Editing a minibinder against an outer membrane insertion C-signal protein

The target is a protein annotated as an outer membrane insertion C-signal, possibly just one domain of it.

Target sequence: MKRFFLLFAALFALSLSQASAQDYKNAIGGRFGSANGVSFKTGLNKGAMLELVGNFRSHDHANWFRITGLYEKYNPINGAPGLNWYYGGGASIGSYKVKGYDGDFYLAANGVLGLDYKFNGAPINISLDWVPALELTPNTGFWGGDVGLGLRFTF

Its site spans strands and loops, with a hydrophobic stretch and a region of polar, charged and aromatic side chains. The 65-residue binder meets it with two helices and their connecting loop.

Starting binder: QLSPEEFISRFLSFLLFTLKENLDYARKYKKAIENGEDPNDPNFPYYYHPEVEQLVEIAEAIDAQ

Backbone model:
């Protein structure tokens, strides 16, 4: 068994012992920055959230879309009610279409690091995060450009 | 450990640094295209990414202020 798998399992087991930190169950809205799109967050057990982000862009020369799923572990910030930081990872799939060429399939593994704030007394969530990608296809490479502002309605 | 103010400050500094680097990258990409370089050329010095086009637009909007 690989040593990295054992380290991951140990870190995962430690995260399972943490108290829940999320201040809302569900949220839907937008995420804006180097790519714009729709963001949905839903609470999981033990202080984790699942986020789904759909991004798209239409332009004279190229169209593309991407769907990203992120598993996010939320951690409260002591002395700042409603504020959490989160880290995690996930994957993206998508498609590029360049005018005059066939579309390309997009696949990446992602990390995420962010701050999340739920307003007390209002169904409003904001977030700031960095969602780097280790891109696997159509080309391999690291993309560190995905910084975004999330604005969501909580329910 | 870190106070909430210290943690938030460090995270925002990281994001601002990352955003600045991304916009600088986008400006270099734009300049290379304007100089007639082909992004599909193996010698092209910048990795094309779908998000770079929106970063160029953001950089242009900031630079037009």
């Amino acid at each position: 068994m690989k040593r990295f798998f054992l380290l991951f399992a140990a870190l995962f087991a430690l995260s399972l012992s943490q108290a829940s930190a999320q201040d809302y169950k569900n949220a839907i809205g937008g995420r804006f920055g180097s790519a714009n799109g729709v963001s949905f967050k839903t609470g999981l057990n033990k202080g984790a959230m699942l986020e789904l982000v759909g991004n798209f862009r239409s332009h004279d020369h190229a169209n593309w879309f991407r769907i990203t799923g992120l598993y996010e572990k939320y951690n409260p910030i002591n002395g700042a009610p409603g504020l959490n930081w989160y880290y995690g990872g996930g994957a993206s799939i998508g498609s590029y279409k360049v005018k005059g060429y066939d579309g390309d399939f997009y696949l990446a593994a992602n990390g995420v690091l962010g701050l999340d704030y739920k307003f007390n007394g209002a169904p409003i969530n904001i977030s700031l995060d960095w969602v780097p990608a280790l891109e696997l296809t159509p080309n391999t490479g690291f993309w560190g450009g995905d910084v975004g502002l999330g604005l969501r309605f909580t329910f | 450990q870190l106070s909430p103010e210290e943690f938030i400050s460090r995270f925002l500094s990281f994001l601002l640094f990352t955003l600045k680097e991304n916009l600088d990258y986008a400006r270099k990409y734009k300049k290379a295209i304007e100089n007639g370089e082909d992004p599909n050329d193996p010698n092209f010095p910048y990795y094309y990414h779908p998000e770079v086009e929106q970063l160029v637009e953001i950089a242009e909007a900031i630079d037009a202020q």

Every structure and binding effect here is computed, not measured. Each variant edits the baseline, the best binder so far.

1. Q: What do E51K and Q54Y do? Binder E51 forms a salt bridge with target R66, and binder Q54 hydrogen-bonds to target G33, N36 and R57. A: Predicted stability is about the same, so the baseline stays. K51 pairs with target E135, while Y54 still meets target N36 and R57. The new interactions may offset those lost.

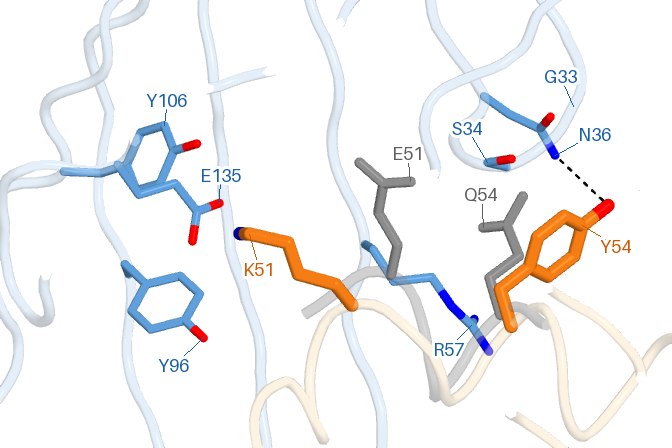
E51K and Q54Y near target N36, R57 and E135, with old side chains gray, new ones orange and target residues blue. Throughout, dashed lines are the polar contacts of just the one model drawn; the text follows the consensus of the predictions, so the two can differ.

2. Q: What about I8M and E57D? Binder I8 touches target L83, and binder E57 pairs with target R57. A: No real change is predicted, and neither edit is kept. M8 also reaches target I77, and D57 retains the salt bridge, so both seem to preserve the original chemistry.

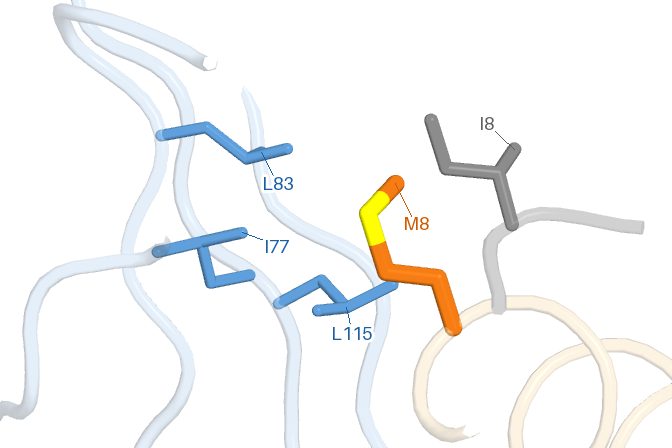
I8M with target I77, L83 and L115.

3. Q: How do L15N and Q54D fare? Binder L15 rests against target L128 and V147, while Q54 bonds to the polar region. A: They are predicted to destabilize the complex and are dropped. The binder cannot be placed reliably, so its new contacts are unknown. A polar amide among hydrophobic residues could be costly, as could shortening position 54.

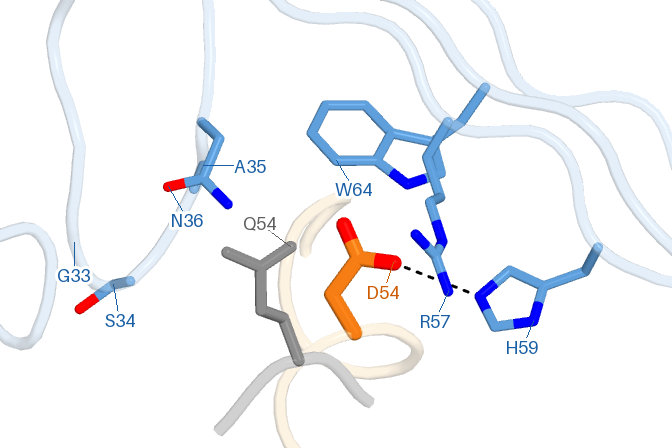
Q54D with target G33, N36 and R57.

4. Q: What follows from Y47N and L55Q? Binder Y47 hydrogen-bonds to target E135, and binder L55 lies against target S34 and W143. A: The modelled complex is about as stable as before, and the baseline stands. N47 has no lasting contact, while Q55 still meets target W143. The tyrosine's hydrogen bond appears dispensable.

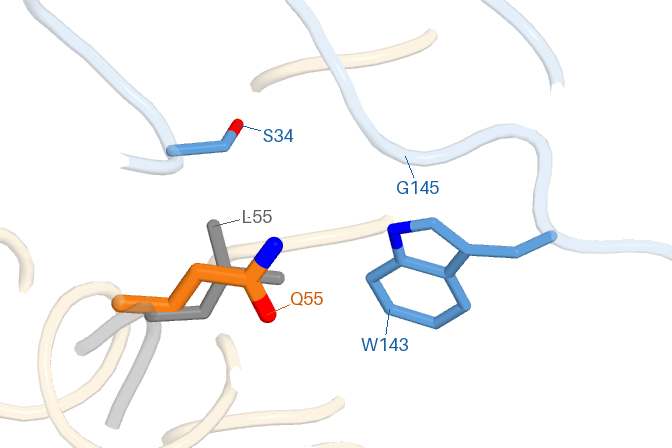
L55Q with target S34, W143 and G145.

5. Q: What happens with T18I and E53D? Binder T18 touches target V147, and binder E53 only grazes target R57 and H59. A: This variant is predicted to stabilize the complex and becomes the baseline. I18 contacts target W130 as well as V147, while D53 remains peripheral. Replacing a hydroxyl with more hydrocarbon plausibly suits this nonpolar patch, though neither edit is tested alone.

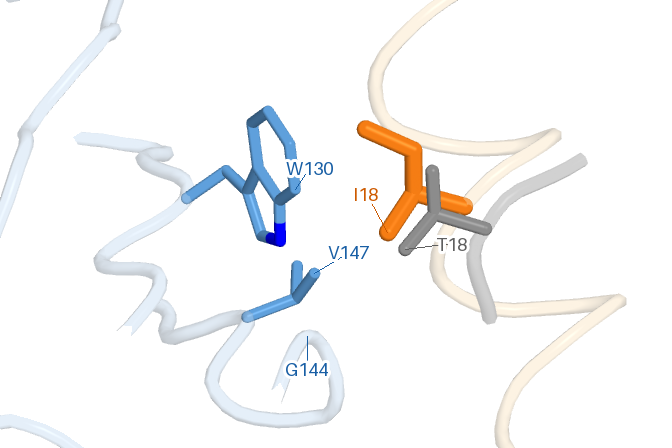
T18I with target W130, G144 and V147.

6. Q: And Y48L with V52F? Binder Y48 lies against target V98 and Y101, and binder V52 brushes target W143. A: The pair is predicted to destabilize the complex and is set aside. F52 settles against target W143, but L48 has no stable partner. Losing the tyrosine's broad surface may outweigh the added contact.

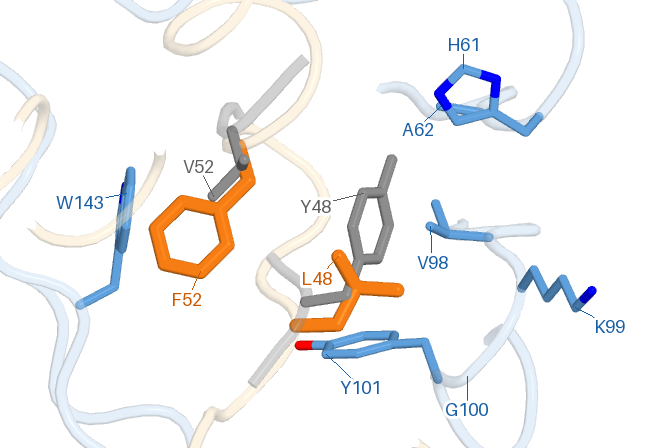
Y48L and V52F with target V98, Y101 and W143.

7. Q: What do F11Q and I18F do? Binder F11 covers target W85, L113, G114 and L115, and binder I18 meets target W130 and V147. A: Destabilization is predicted, so the baseline stays. Q11 retains only target L115, and F18 only target W130. Glutamine is probably a poor substitute for a flat, nonpolar ring, although the bulkier residue 18 may contribute.

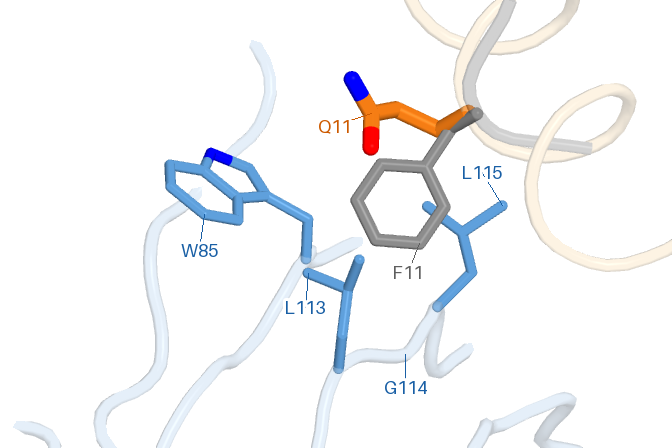
F11Q with target W85, L113, G114 and L115.

8. Q: How about L15M and L19P? Binder L15 contacts target L128 and D129, and binder L19 skims target V147. A: They are predicted to destabilize the complex greatly and are discarded. M15 adds target W130 and P19 touches target V147, while binder N22 loses its bond to target G144. Proline lacks a backbone amide hydrogen, so disruption of the first helix is a likely cause.

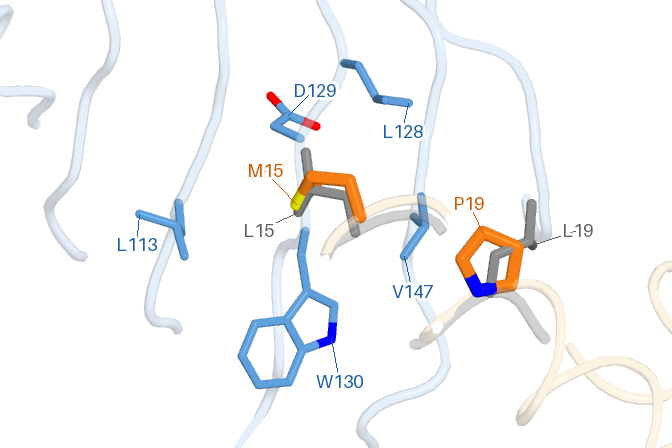
L15M and L19P with target L128, W130 and V147.

9. Q: What comes of E51H and Q54D? Binder E51 pairs with target R66 and hydrogen-bonds to target S34 and W143, while binder Q54 bonds to target G33, N36 and R57. A: A large destabilization is predicted, and neither edit is kept. H51 hydrogen-bonds to target R66 and D54 forms a salt bridge with target R57, but the other hydrogen bonds vanish. Aspartate may be too short to maintain this network.

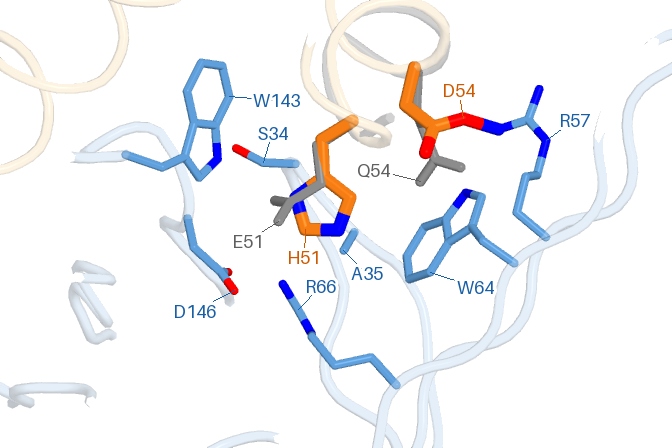
E51H and Q54D with target S34, R57, R66 and W143.

10. Q: What about F7I and N22A? Binder F7 touches target I77 and W85, and binder N22 hydrogen-bonds to the backbone of target G144 and G145. A: The variant is predicted to stabilize the complex greatly, and both edits enter the baseline. I7 keeps target I77, A22 sits against target G145, and binder P4 gains target I77 and A80. Small, helix-favoring alanine may fit the glycine-rich loop better, but the contacts alone do not explain so large a gain or apportion it.

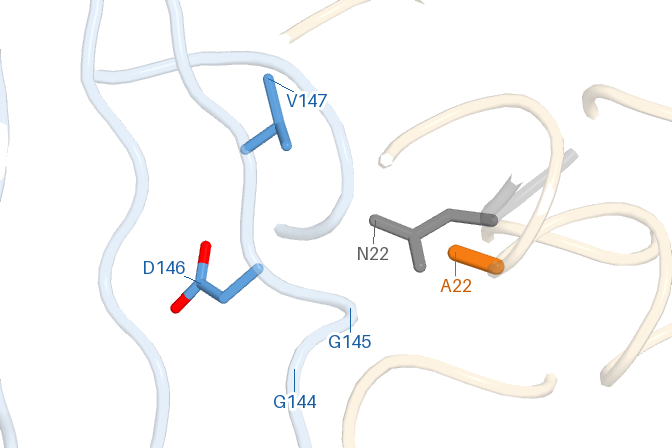
N22A with target G144, G145 and D146.

11. Q: How do H49R and P50R fare? Binder H49 meets target E135 and W143, and binder P50 rests on target W64 and Y106. A: They are predicted to destabilize the complex and are dropped. The arginines keep those partners, with R49 forming a salt bridge to target E135, but binder Y48 loses target Y96 and V98. Removing the rigid proline may loosen the binder's loop.

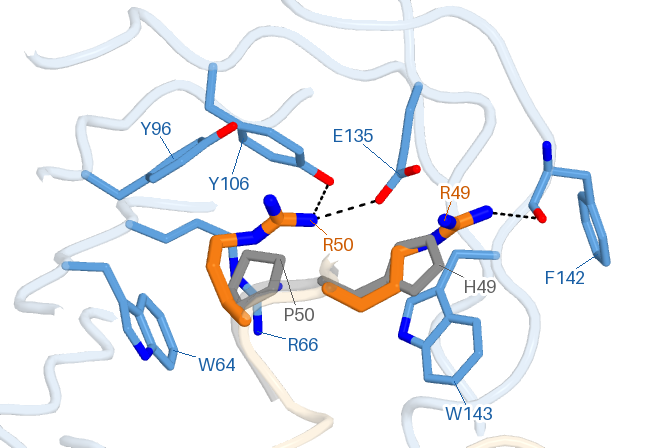
H49R and P50R with target W64, Y106, E135 and W143.

12. Q: What happens with E51Q and Q54E? Binder E51 pairs with target R66 but lies near the like-charged target D146, and binder Q54 bonds to target G33, N36 and R57. A: Predicted stability holds level, leaving the baseline in place. Q51 hydrogen-bonds to target W143 and D146, while E54 pairs with target R57. Relieved repulsion and the new salt bridge may balance the lost one.

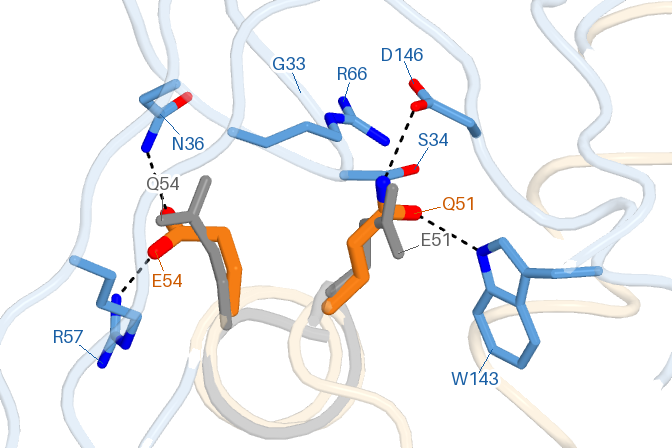
E51Q and Q54E with target R57, R66, W143 and D146.

13. Q: And F11M with Y25V? Binder F11 now spans target L113, G114, L115, L128 and D129, and binder Y25 leans on target W143. A: This pair is predicted to destabilize the complex and is not retained. M11 misses target L128 and D129, and V25 makes no persistent contact. Either loss of aromatic surface could be responsible.

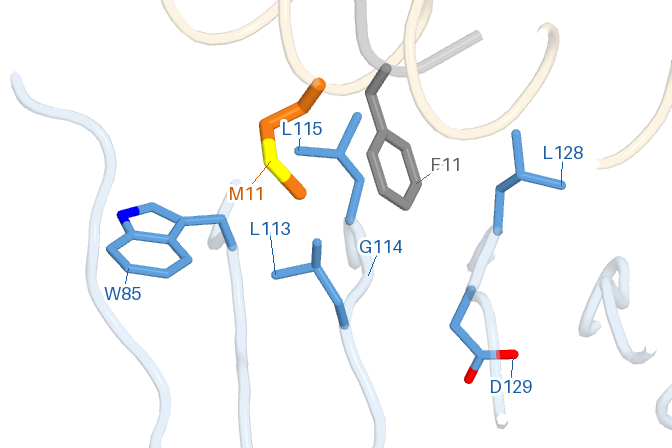
F11M with target L113, L115, L128 and D129.

14. Q: What do F14W and E51W do? Binder F14 touches target W130, and binder E51 engages target S34, R66 and W143. A: The prediction is a destabilized complex, so the baseline stays. W14 gains no new partner, while W51 lies against target W64 and R66 without glutamate's salt bridge or hydrogen bond. Bulk seems a poor replacement for those polar interactions.

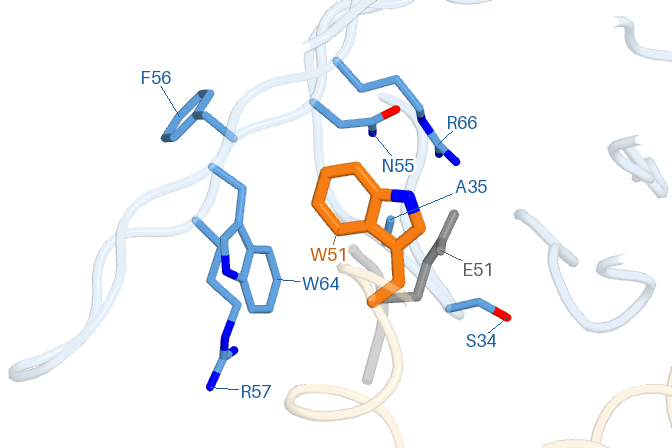
E51W with target S34, W64 and R66.

15. Q: What follows from F17Y and F44N? Neither binder phenylalanine has a consistent contact with the target. A: The edits are predicted to stabilize the complex, and both are carried forward. Y17 and N44 also lack steady partners, so contacts do not explain the gain. More polar side chains might suit the binder's own surface or loop shape.

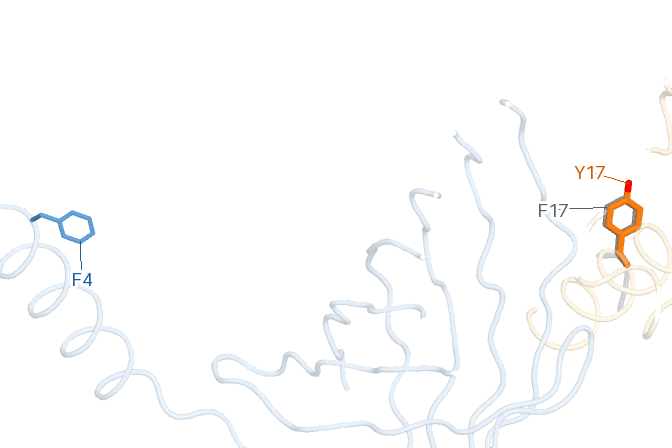
F17Y with target F4.

16. Q: How about P4Y and F11V? Binder P4 touches target I77, G79 and A80, and binder F11 spans the strands bearing target L113 and L128. A: Together they are predicted to destabilize the complex and are set aside. Y4 meets target N78, G79 and A80, while V11 reaches only target L115. As with glutamine and methionine, reduced coverage at position 11 is a likely cost.

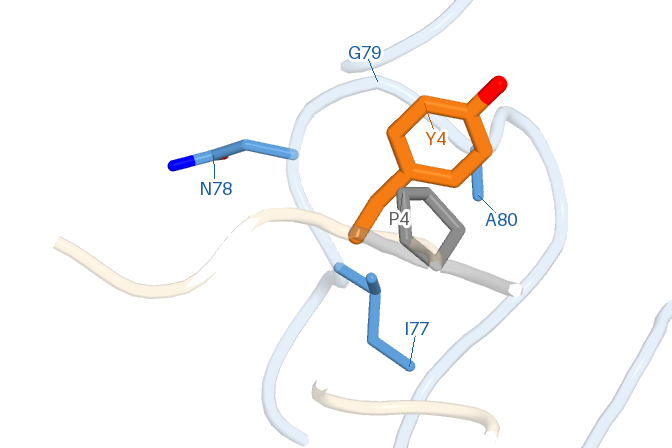
P4Y with target I77, N78, G79 and A80.

17. Q: What comes of L15M and Q54L? Binder L15 contacts target L128, W130 and V147, and binder Q54 bonds to target G33, N36 and R57. A: Predicted stability is essentially unchanged, and the baseline stands. M15 adds target D129, while L54 only brushes the polar region. Glutamine's hydrogen bonds thus seem replaceable, and the tolerance of methionine points to proline as the problem in variant 8.

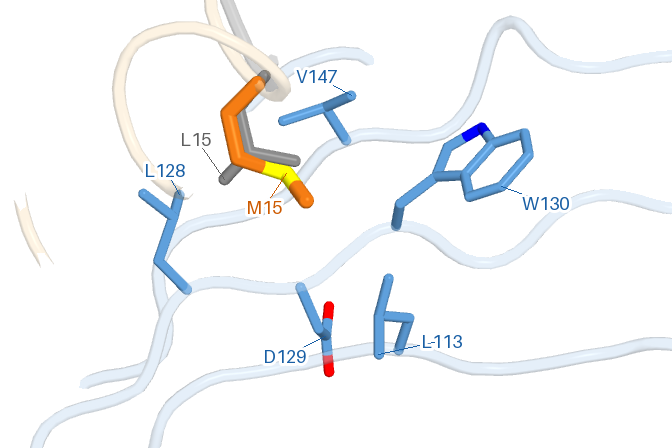
L15M with target L128, D129, W130 and V147.

The best design is variant 15, carrying F7I, F17Y, T18I, N22A, F44N and E53D. It is predicted to form a far more stable complex than the starting binder, with a confidently modelled interface.

Final binder: QLSPEEIISRFLSFLLYILKEALDYARKYKKAIENGEDPNDPNNPYYYHPEVDQLVEIAEAIDAQ

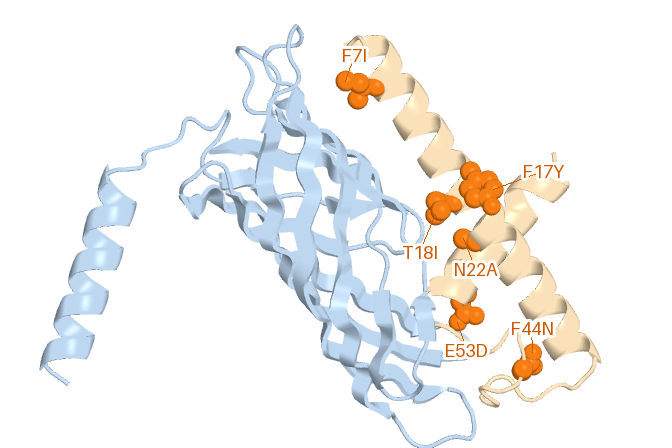
The final complex, with the target pale blue, the binder pale orange and side chains that differ from the start as orange spheres.

The predictions favor a hydrophobic face on the binder's first helix: phenylalanine at 11 across target L113 to L115 and L128, with binder F14, L15 and I18 around target W130 and V147. Methionine is tolerated at 15, and isoleucine at 7 with alanine at 22 gives the largest predicted gain. In the binder's loop, they favor keeping Y48 against target V98, H49 beside target E135 and P50 on target W64. Binder position 51 suits a flexible polar residue such as glutamate, glutamine or lysine, while 54 accepts varied side chains. Away from the interface, they favor the more polar pair Y17 and N44.

Because edits come in pairs, these single-position preferences are inferences. The predictions argue against replacing binder F11, stripping the aromatic rings from 25 or 48, and placing asparagine at 15, proline at 19, a ring at 51 or aspartate at 54.